The target is an antibiotic biosynthesis monooxygenase from Bacteroidota.

Target sequence: MIVRLVKMTFRPEEVQRFQGLFERWKDKIIGSPGCLALELLHDVEDPCVFFTHSHWRSPADLEAYRVSDVFGNVWPVVKTLFSSPAEAWSTTSEHLLPERKSSTPHLPE

Starting binder sequence: SSEEEFERLKREYVRRLERAEDFERAMRRIYRRLMRSGSSFGQALMVAIIERMRGNRRFREFMRRLNQ

The two are predicted to dock like this:
């Protein structure tokens, strides 16, 4: 399993445009063969910084996604919104400790 | 059999990639052809082609360009 992180830094005026693109794109990403999880993270300090955090069954599944029209139709557009080049890491999980959970889930109002 | 067809097609597509003048265009054309129907056969074949190509210099260069 591959854990993929992509850090994106946007021009301030493009943040809402990116968020709109991701809303349309996310279902196509998670629907890609071998995509096991997808999360969009927003930096708590810098409103212009986001991360995609995704899980892929294998390196080949991730590589196939990057060849796809899903990636090829959207990524070039997203790149035009950056204030600096994106950074990416493909990793394997070395340690995963279970999340602590209450016996009764806390539901939002 | 479908297993024999799978291996034949894998070898055929790998050969096309190895001989392609424009590697990226060839790779994207193969991807589109195999993934068009959404079939499990096409998906498995695309993954198998990539597994075979991961050690190939042109494939590694292509993947690096995607990161740029």
């Amino acid at each position: 399993m591959i854990v993929r992180l992509v850090k994106m830094t946007f021009r301030p005026e493009e943040v809402q445009r990116f968020q709109g693109l991701f809303e349309r794109w996310k279902d196509k990403i998670i629907g890609s063969p071998g995509c096991l999880a997808l999360e969009l993270l927003h930096d708590v300090e810098d409103p212009c910084v986001f991360f995609t955090h995704s899980h892929w069954r294998s390196p080949a599944d991730l590589e196939a996604y990057r060849v796809s029209d899903v990636f090829g139709n959207v990524w070039p557009v997203v790149k035009t919104l950056f204030s600096s080049p994106a950074e990416a890491w493909s990793t394997t999980s070395e340690h995963l400790l279970p999340e602590r959970k209450s016996s009764t889930p806390h539901l939002p109002e | 059999s479908s297993e024999e067809e799978f291996e034949r097609l894998k070898r055929e597509y790998v050969r096309r990639l190895e001989r392609a003048e424009d590697f990226e265009r060839a790779m994207r054309r193969i991807y589109r052809r195999l993934m068009r129907s959404g079939s499990s056969f096409g998906q498995a074949l695309m993954v198998a082609i990539i597994e075979r190509m991961r050690g190939n210099r042109r494939f590694r260069e292509f993947m690096r360009r995607l990161n740029q």

Nothing here is measured in a laboratory: the structures are computed, and each effect is judged from the predicted interface.

The first mutant has alanine in place of Gly42, a residue in the binder's third helix with no lasting contact with the target. It is predicted to bind about as tightly as the starting design, which remains the template, the best design so far and the basis of the next mutant. Ala42 makes no lasting contact either, so the added methyl group probably matters little to the interface.

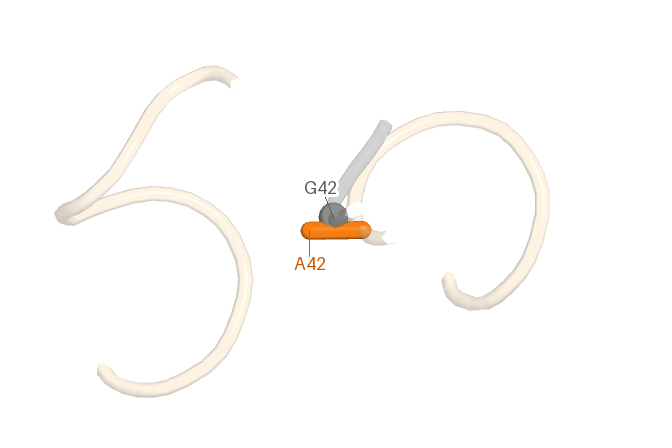
Alanine in place of binder Gly42, with the old side chain gray and the new one orange; target residues, blue in close-ups, are too distant to appear. These views use one predicted model apiece and draw its polar contacts as dashes; a bond that most other predictions lack is treated as absent in the text.

Next comes valine in place of Glu51, which sits in the third helix against the target's Ala60. Predicted binding is weaker, and the template keeps glutamate. The model cannot place this mutant reliably, so its contacts are unknown. Valine is short, branched near the backbone and a poor helix former, any of which might explain the loss.

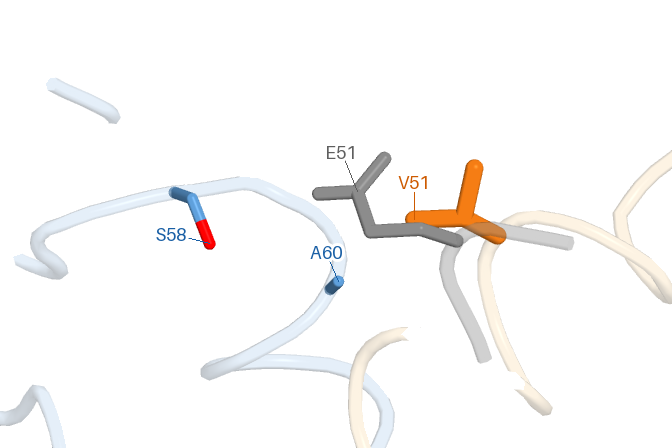
Valine in place of binder Glu51, with target Ser58 and Ala60.

In the second helix, the binder's Tyr31 rests against the target's Ala64, Val67 and Ser68. With histidine in place of Tyr31, the binder is predicted to bind much more tightly, and this mutant becomes the template. His31 touches the same residues and adds a hydrogen bond to the backbone of target Ala64. The smaller ring probably preserves the flat packing surface while bringing a nitrogen within reach of the target's main chain.

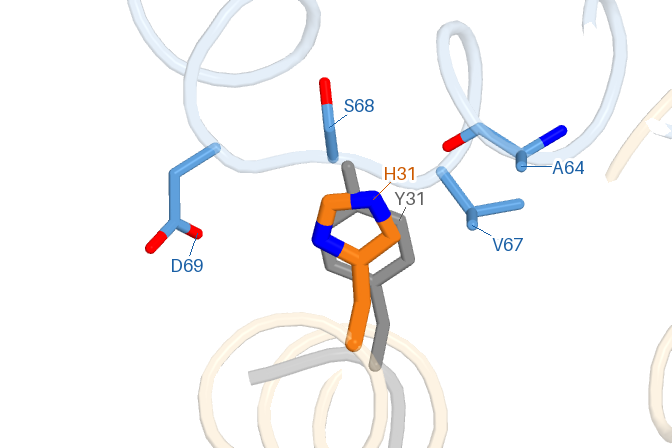
Histidine in place of binder Tyr31, with target Ala64, Val67, Ser68 and Asp69.

Glutamine in place of His31 exchanges that ring, with its packing and its hydrogen bond to target Ala64, for a flexible amide. The mutant is predicted to bind far more weakly, so histidine stays. No dependable bound structure emerges. Since glutamine can also donate a hydrogen bond, the result suggests that the ring's shape and rigidity matter as well as its polarity.

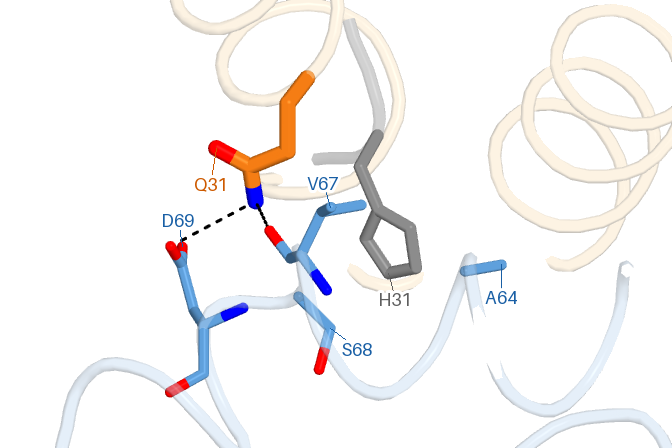
Glutamine in place of binder His31, with target Ala64, Val67, Ser68 and Asp69.

Another mutant puts tyrosine in place of Ile50, a third-helix residue nestled against the target's Ala60, Glu63 and Ala64. Predicted binding falls sharply, and isoleucine is retained. The position of the mutant on the target is uncertain. The small target alanines probably allow the helices to approach closely, leaving too little room for a long aromatic side chain.

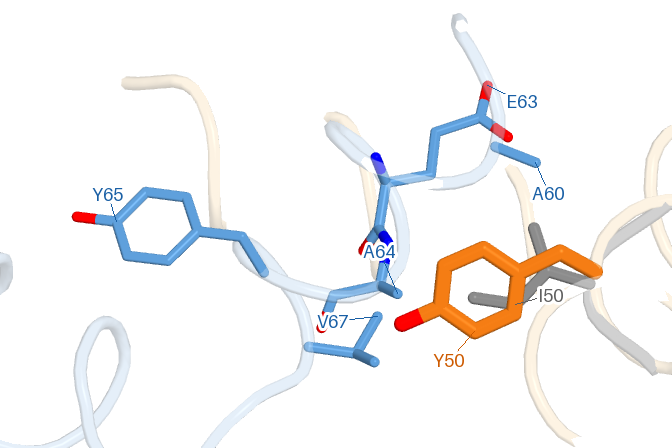
Tyrosine in place of binder Ile50, overlaid on the template's pose, with target Ala60, Glu63, Ala64, Tyr65 and Val67.

Near the end of the fourth helix, the binder's Asn67 forms a hydrogen bond with the target's Arg66. Aspartate in place of Asn67 gives a mutant that is predicted to bind more tightly, and it takes over as the template. The contact with Arg66 is now a salt bridge. Aspartate has nearly the same shape as asparagine, so the gain plausibly comes from setting a negative charge beside the arginine without disturbing the fit.

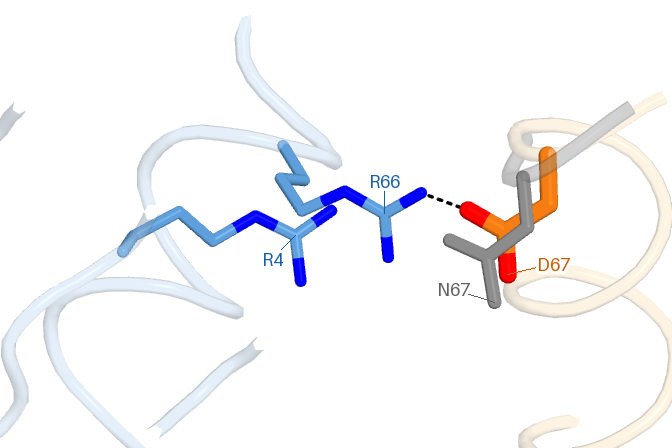
Aspartate in place of binder Asn67, with target Arg4 and Arg66.

Lysine in place of Phe59 alters a fourth-helix residue that lies against the target's Glu63. This mutant is expected to bind much more weakly and is set aside. The model finds no convincing arrangement for the complex. Although lysine could in principle pair with the glutamate, it probably cannot replace the broad nonpolar ring, which may also support the binder's own fold.

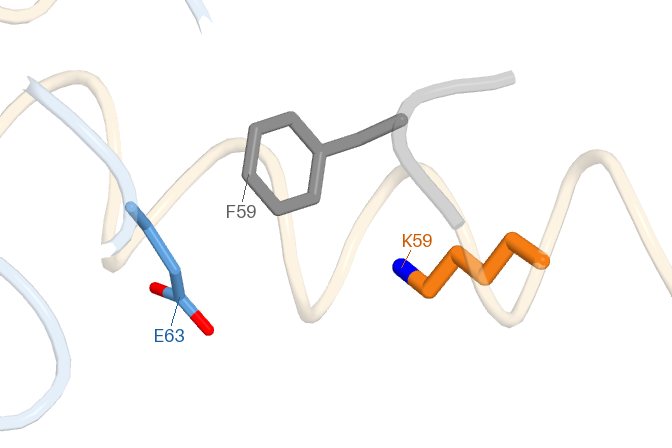
Lysine in place of binder Phe59, overlaid on the template's pose, with target Glu63.

A double mutant combines leucine in place of Glu18 with methionine in place of Phe62. Glu18, in the first helix, has no persistent target contact, whereas Phe62, in the fourth, leans on the target's Val67. Far weaker binding is predicted, and neither mutation is kept. The new contacts cannot be assigned with confidence. Losing the ring or changing the first helix could be responsible, and this mutant alone cannot separate them.

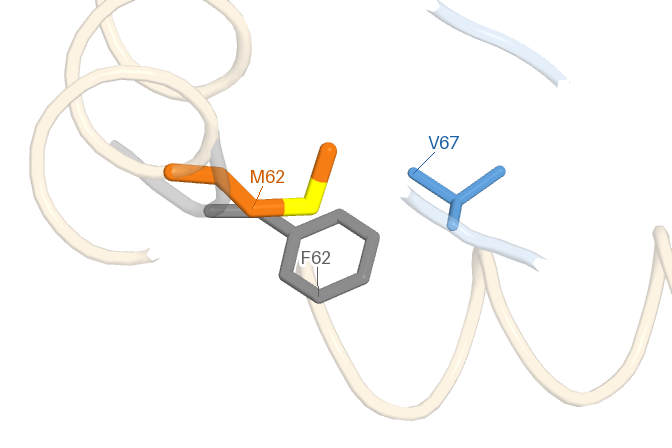
Methionine in place of binder Phe62, with target Val67.

The binder's Arg32, in the second helix, forms a salt bridge with Asp69 of the target. With lysine in place of Arg32, the design is predicted to bind more weakly, so arginine remains. Lys32 only grazes Asp69. The charge is unchanged, which suggests that the bridge depends on arginine's longer reach and its broad guanidinium group.

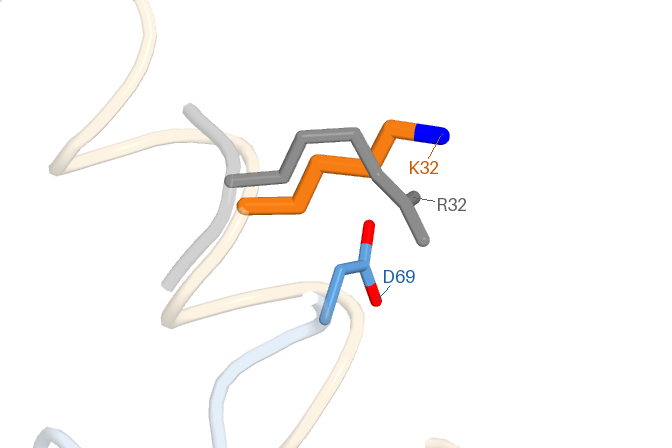
Lysine in place of binder Arg32, with target Asp69.

Glutamine in place of His31 now appears in the template that carries Asp67, where the histidine still bonds to the backbone of target Ala64 and touches Ala64, Val67 and Ser68. The prediction is again for much weaker binding, and the template stands. Once more the complex is poorly defined. The salt bridge on the fourth helix apparently cannot compensate for losing the ring.

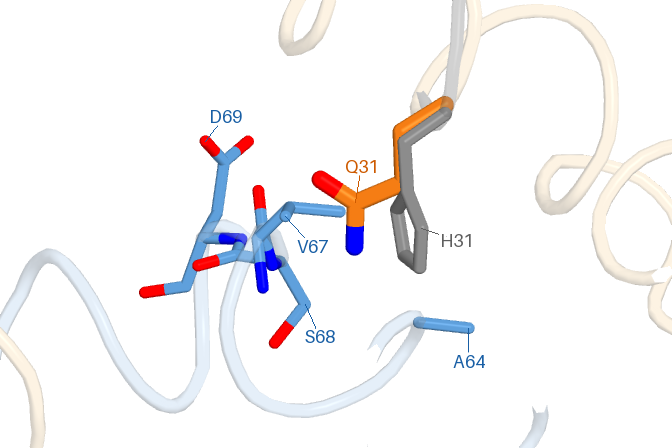
Glutamine in place of binder His31, overlaid on the template's pose, with target Ala64, Val67, Ser68 and Asp69.

The following mutant has glutamine in place of Leu66. This fourth-helix leucine fits against the target's Arg66 and Phe71 and shares a backbone hydrogen bond with its Trp75. Predicted affinity drops steeply, and leucine is kept. There is no trustworthy structure to inspect, but a polar amide is probably a poor partner for the phenylalanine ring and the hydrocarbon stem of the arginine.

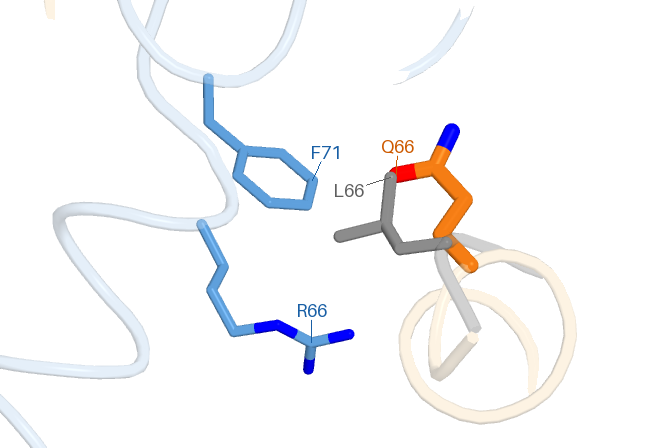
Glutamine in place of binder Leu66, overlaid on the template's pose, with target Arg66 and Phe71.

One turn earlier in that helix, the binder's Met63 lies along the target's Glu63 and Arg66. Aspartate in place of Met63 yields a design predicted to bind far more weakly, and it is discarded. Yet Asp63 forms both a salt bridge and a backbone hydrogen bond with target Arg66. These probably fail to repay the loss of methionine's packing and the cost of drawing a charged group out of water.

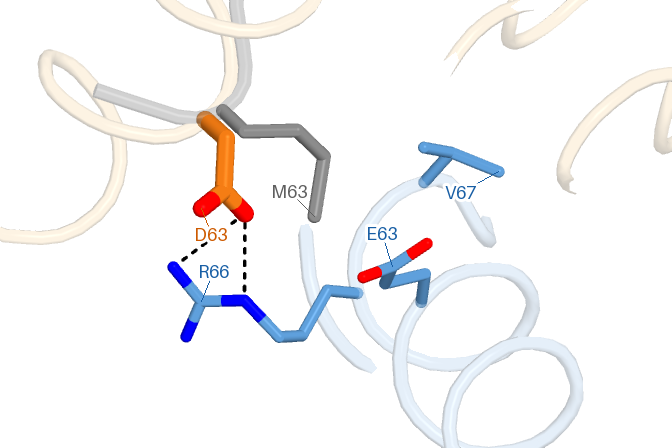
Aspartate in place of binder Met63, with target Glu63, Arg66 and Val67.

Glutamate in place of Met63 presents a longer acidic side chain to the same target residues, Glu63 and Arg66. It too is predicted to bind much more weakly, leaving methionine in the template. The new glutamate touches the target's Glu63, bringing like charges together. Repulsion probably contributes here, and both acids point to a preference for an uncharged, nonpolar side chain.

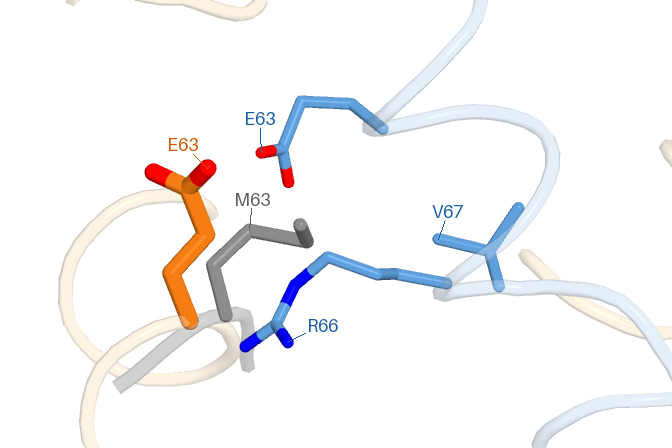
Glutamate in place of binder Met63, with target Glu63, Arg66 and Val67.

Two fourth-helix mutations come together next: methionine in place of Phe62, which contacts target Val67, and serine in place of Asp67, which pairs with target Arg66. Predicted binding is essentially unchanged, and the template is not replaced. Met62 still covers Val67, while Ser67 hardly reaches Arg66. Methionine is thus tolerated at binder position 62 in this setting. Either both mutations are mild or their effects cancel, so the salt bridge may help without being essential.

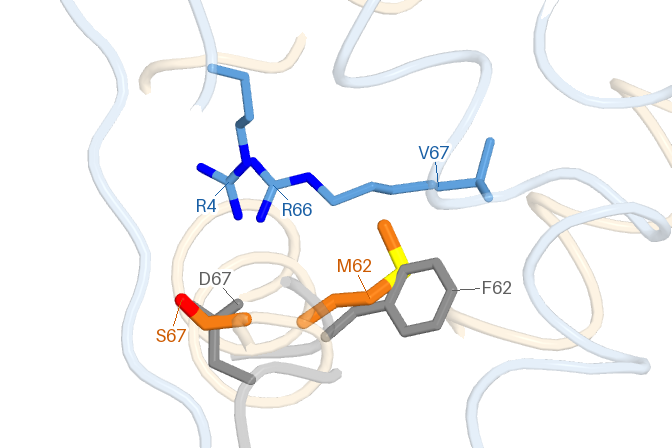
Serine in place of binder Asp67 and methionine in place of binder Phe62, with target Arg4, Arg66 and Val67.

Alanine in place of Leu17, in the first helix, is paired with proline in place of Arg57, in the fourth. Neither original residue touches the target consistently. The mutant is predicted to bind more tightly, and both mutations pass into the template. The new residues make no lasting target contacts either. Elsewhere, binder Met27 loses its contact with target Val67, and binder Arg28 loses its hydrogen bonds to the backbone of target Val67 and Ser68. The contacts do not explain the gain. A shift in the binder's own helices is possible, but neither mutation can be credited alone.

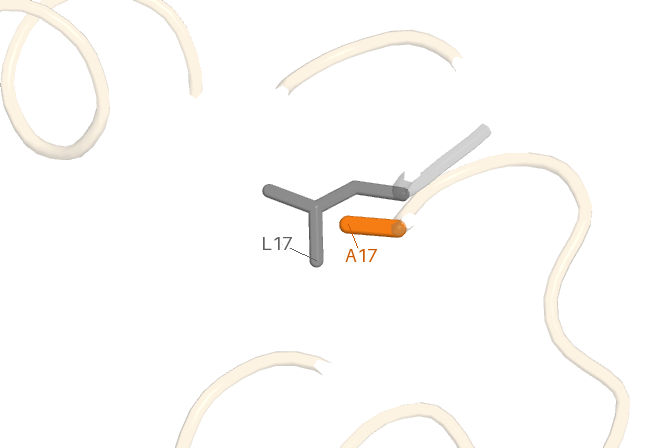
Alanine in place of binder Leu17, with no target residue near enough to be shown.

Serine in place of Arg28 is then combined with isoleucine in place of Phe59. In the template, Arg28 of the second helix rests on target Val67, and Phe59 on target Glu63. The computed result is much weaker binding, and both mutations are dropped. The model does not settle on a reliable complex. Both side chains shrink, so lost packing is a plausible cause, though the share of each is unknown.

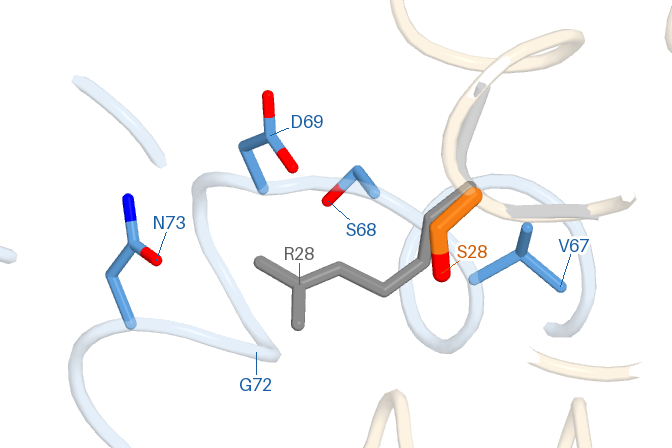
Serine in place of binder Arg28, overlaid on the template's pose, with target Val67, Ser68, Asp69, Gly72 and Asn73.

Another pair is glutamate in place of Arg28, the neighbor of target Val67, and glutamine in place of Arg65, a fourth-helix residue that just brushes target Lys79. This design is predicted to bind far more weakly, so both arginines stay. Its contacts are too uncertain to describe. An acid at binder position 28 might lose packing and repel the target's nearby Asp69, but the second mutation could also contribute.

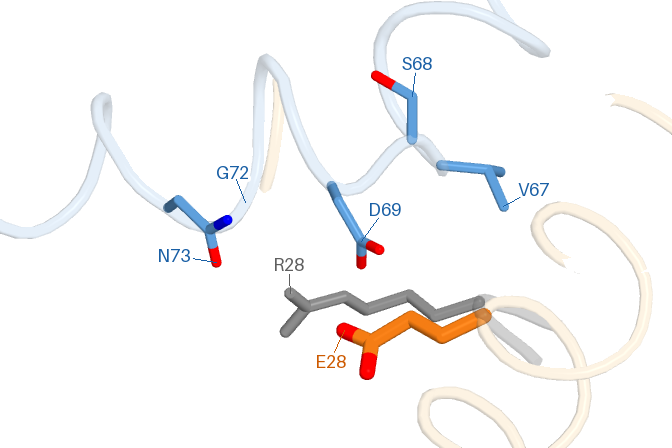
Glutamate in place of binder Arg28, overlaid on the template's pose, with target Val67, Ser68, Asp69, Gly72 and Asn73.

Glutamate in place of Gln43 changes a third-helix residue that meets Pro33 in a loop of the target. Much weaker binding is predicted, and the template keeps glutamine. No clear binding mode is found. The two side chains are almost the same shape, so the likely difficulty is the negative charge, for which proline offers no partner.

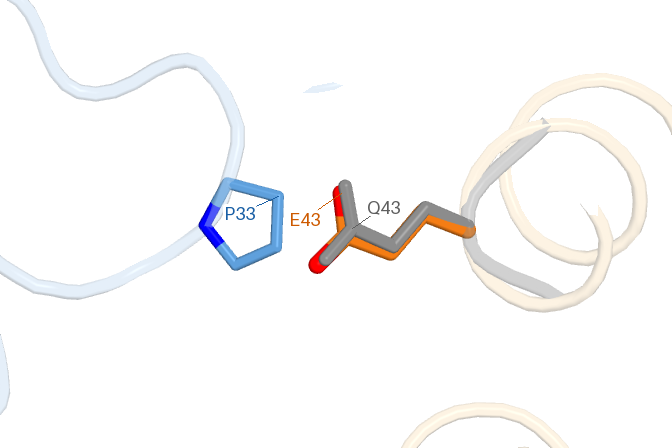
Glutamate in place of binder Gln43, overlaid on the template's pose, with target Pro33.

The best design overall has alanine in place of Leu17, histidine in place of Tyr31, proline in place of Arg57 and aspartate in place of Asn67. It is predicted to bind much more tightly than the starting binder, and its interface is modelled with confidence.

Final binder sequence: SSEEEFERLKREYVRRAERAEDFERAMRRIHRRLMRSGSSFGQALMVAIIERMRGNPRFREFMRRLDQ

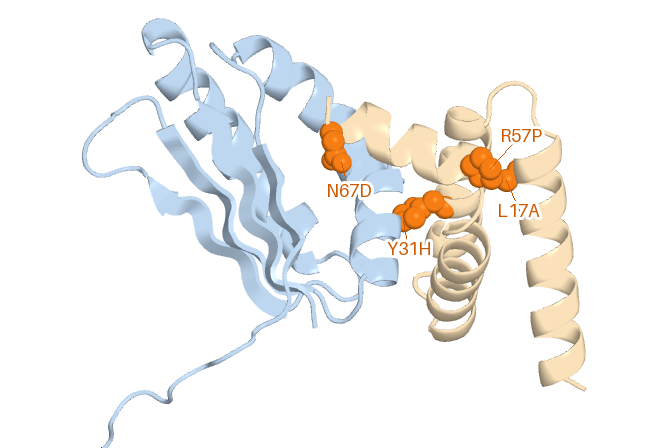
The whole final complex, with the target pale blue, the binder pale orange and the side chains that differ from the start as orange spheres.

Against this target, the predictions favor a binder that fits closely along the largely helical stretch from Ala60 to Phe71. The clearest preference is for histidine at binder position 31, a compact ring that covers target Ala64 and Ser68 and bonds to the backbone of Ala64. Around it they favor nonpolar side chains on the binder: Ile50 against target Ala60, Glu63 and Ala64, Phe59 and Met63 against target Glu63, and Leu66 against target Arg66 and Phe71. Binder Phe62, for which methionine can serve in at least one setting, covers target Val67. So does binder Arg28, which seems worth keeping although it is only ever changed alongside another residue.

The favored charge pairs are binder Arg32 with target Asp69, and binder Asp67 with target Arg66 and, in the final model, Arg4. Binder Arg54 also pairs with target Glu63, but its contribution is untested. Neutral Gln43 on the binder is preferred to glutamate beside target Pro33, and binder Glu51 to valine beside target Ala60.

On the binder, the predictions argue against a bulky ring at position 50, glutamine at 31 or 66, lysine at 32 or 59, and acids at 43 or 63. Target Glu63 and Arg66 serve as packing surfaces as well as charges, and the predictions favor pairing with them from polar positions while leaving their nonpolar contacts intact.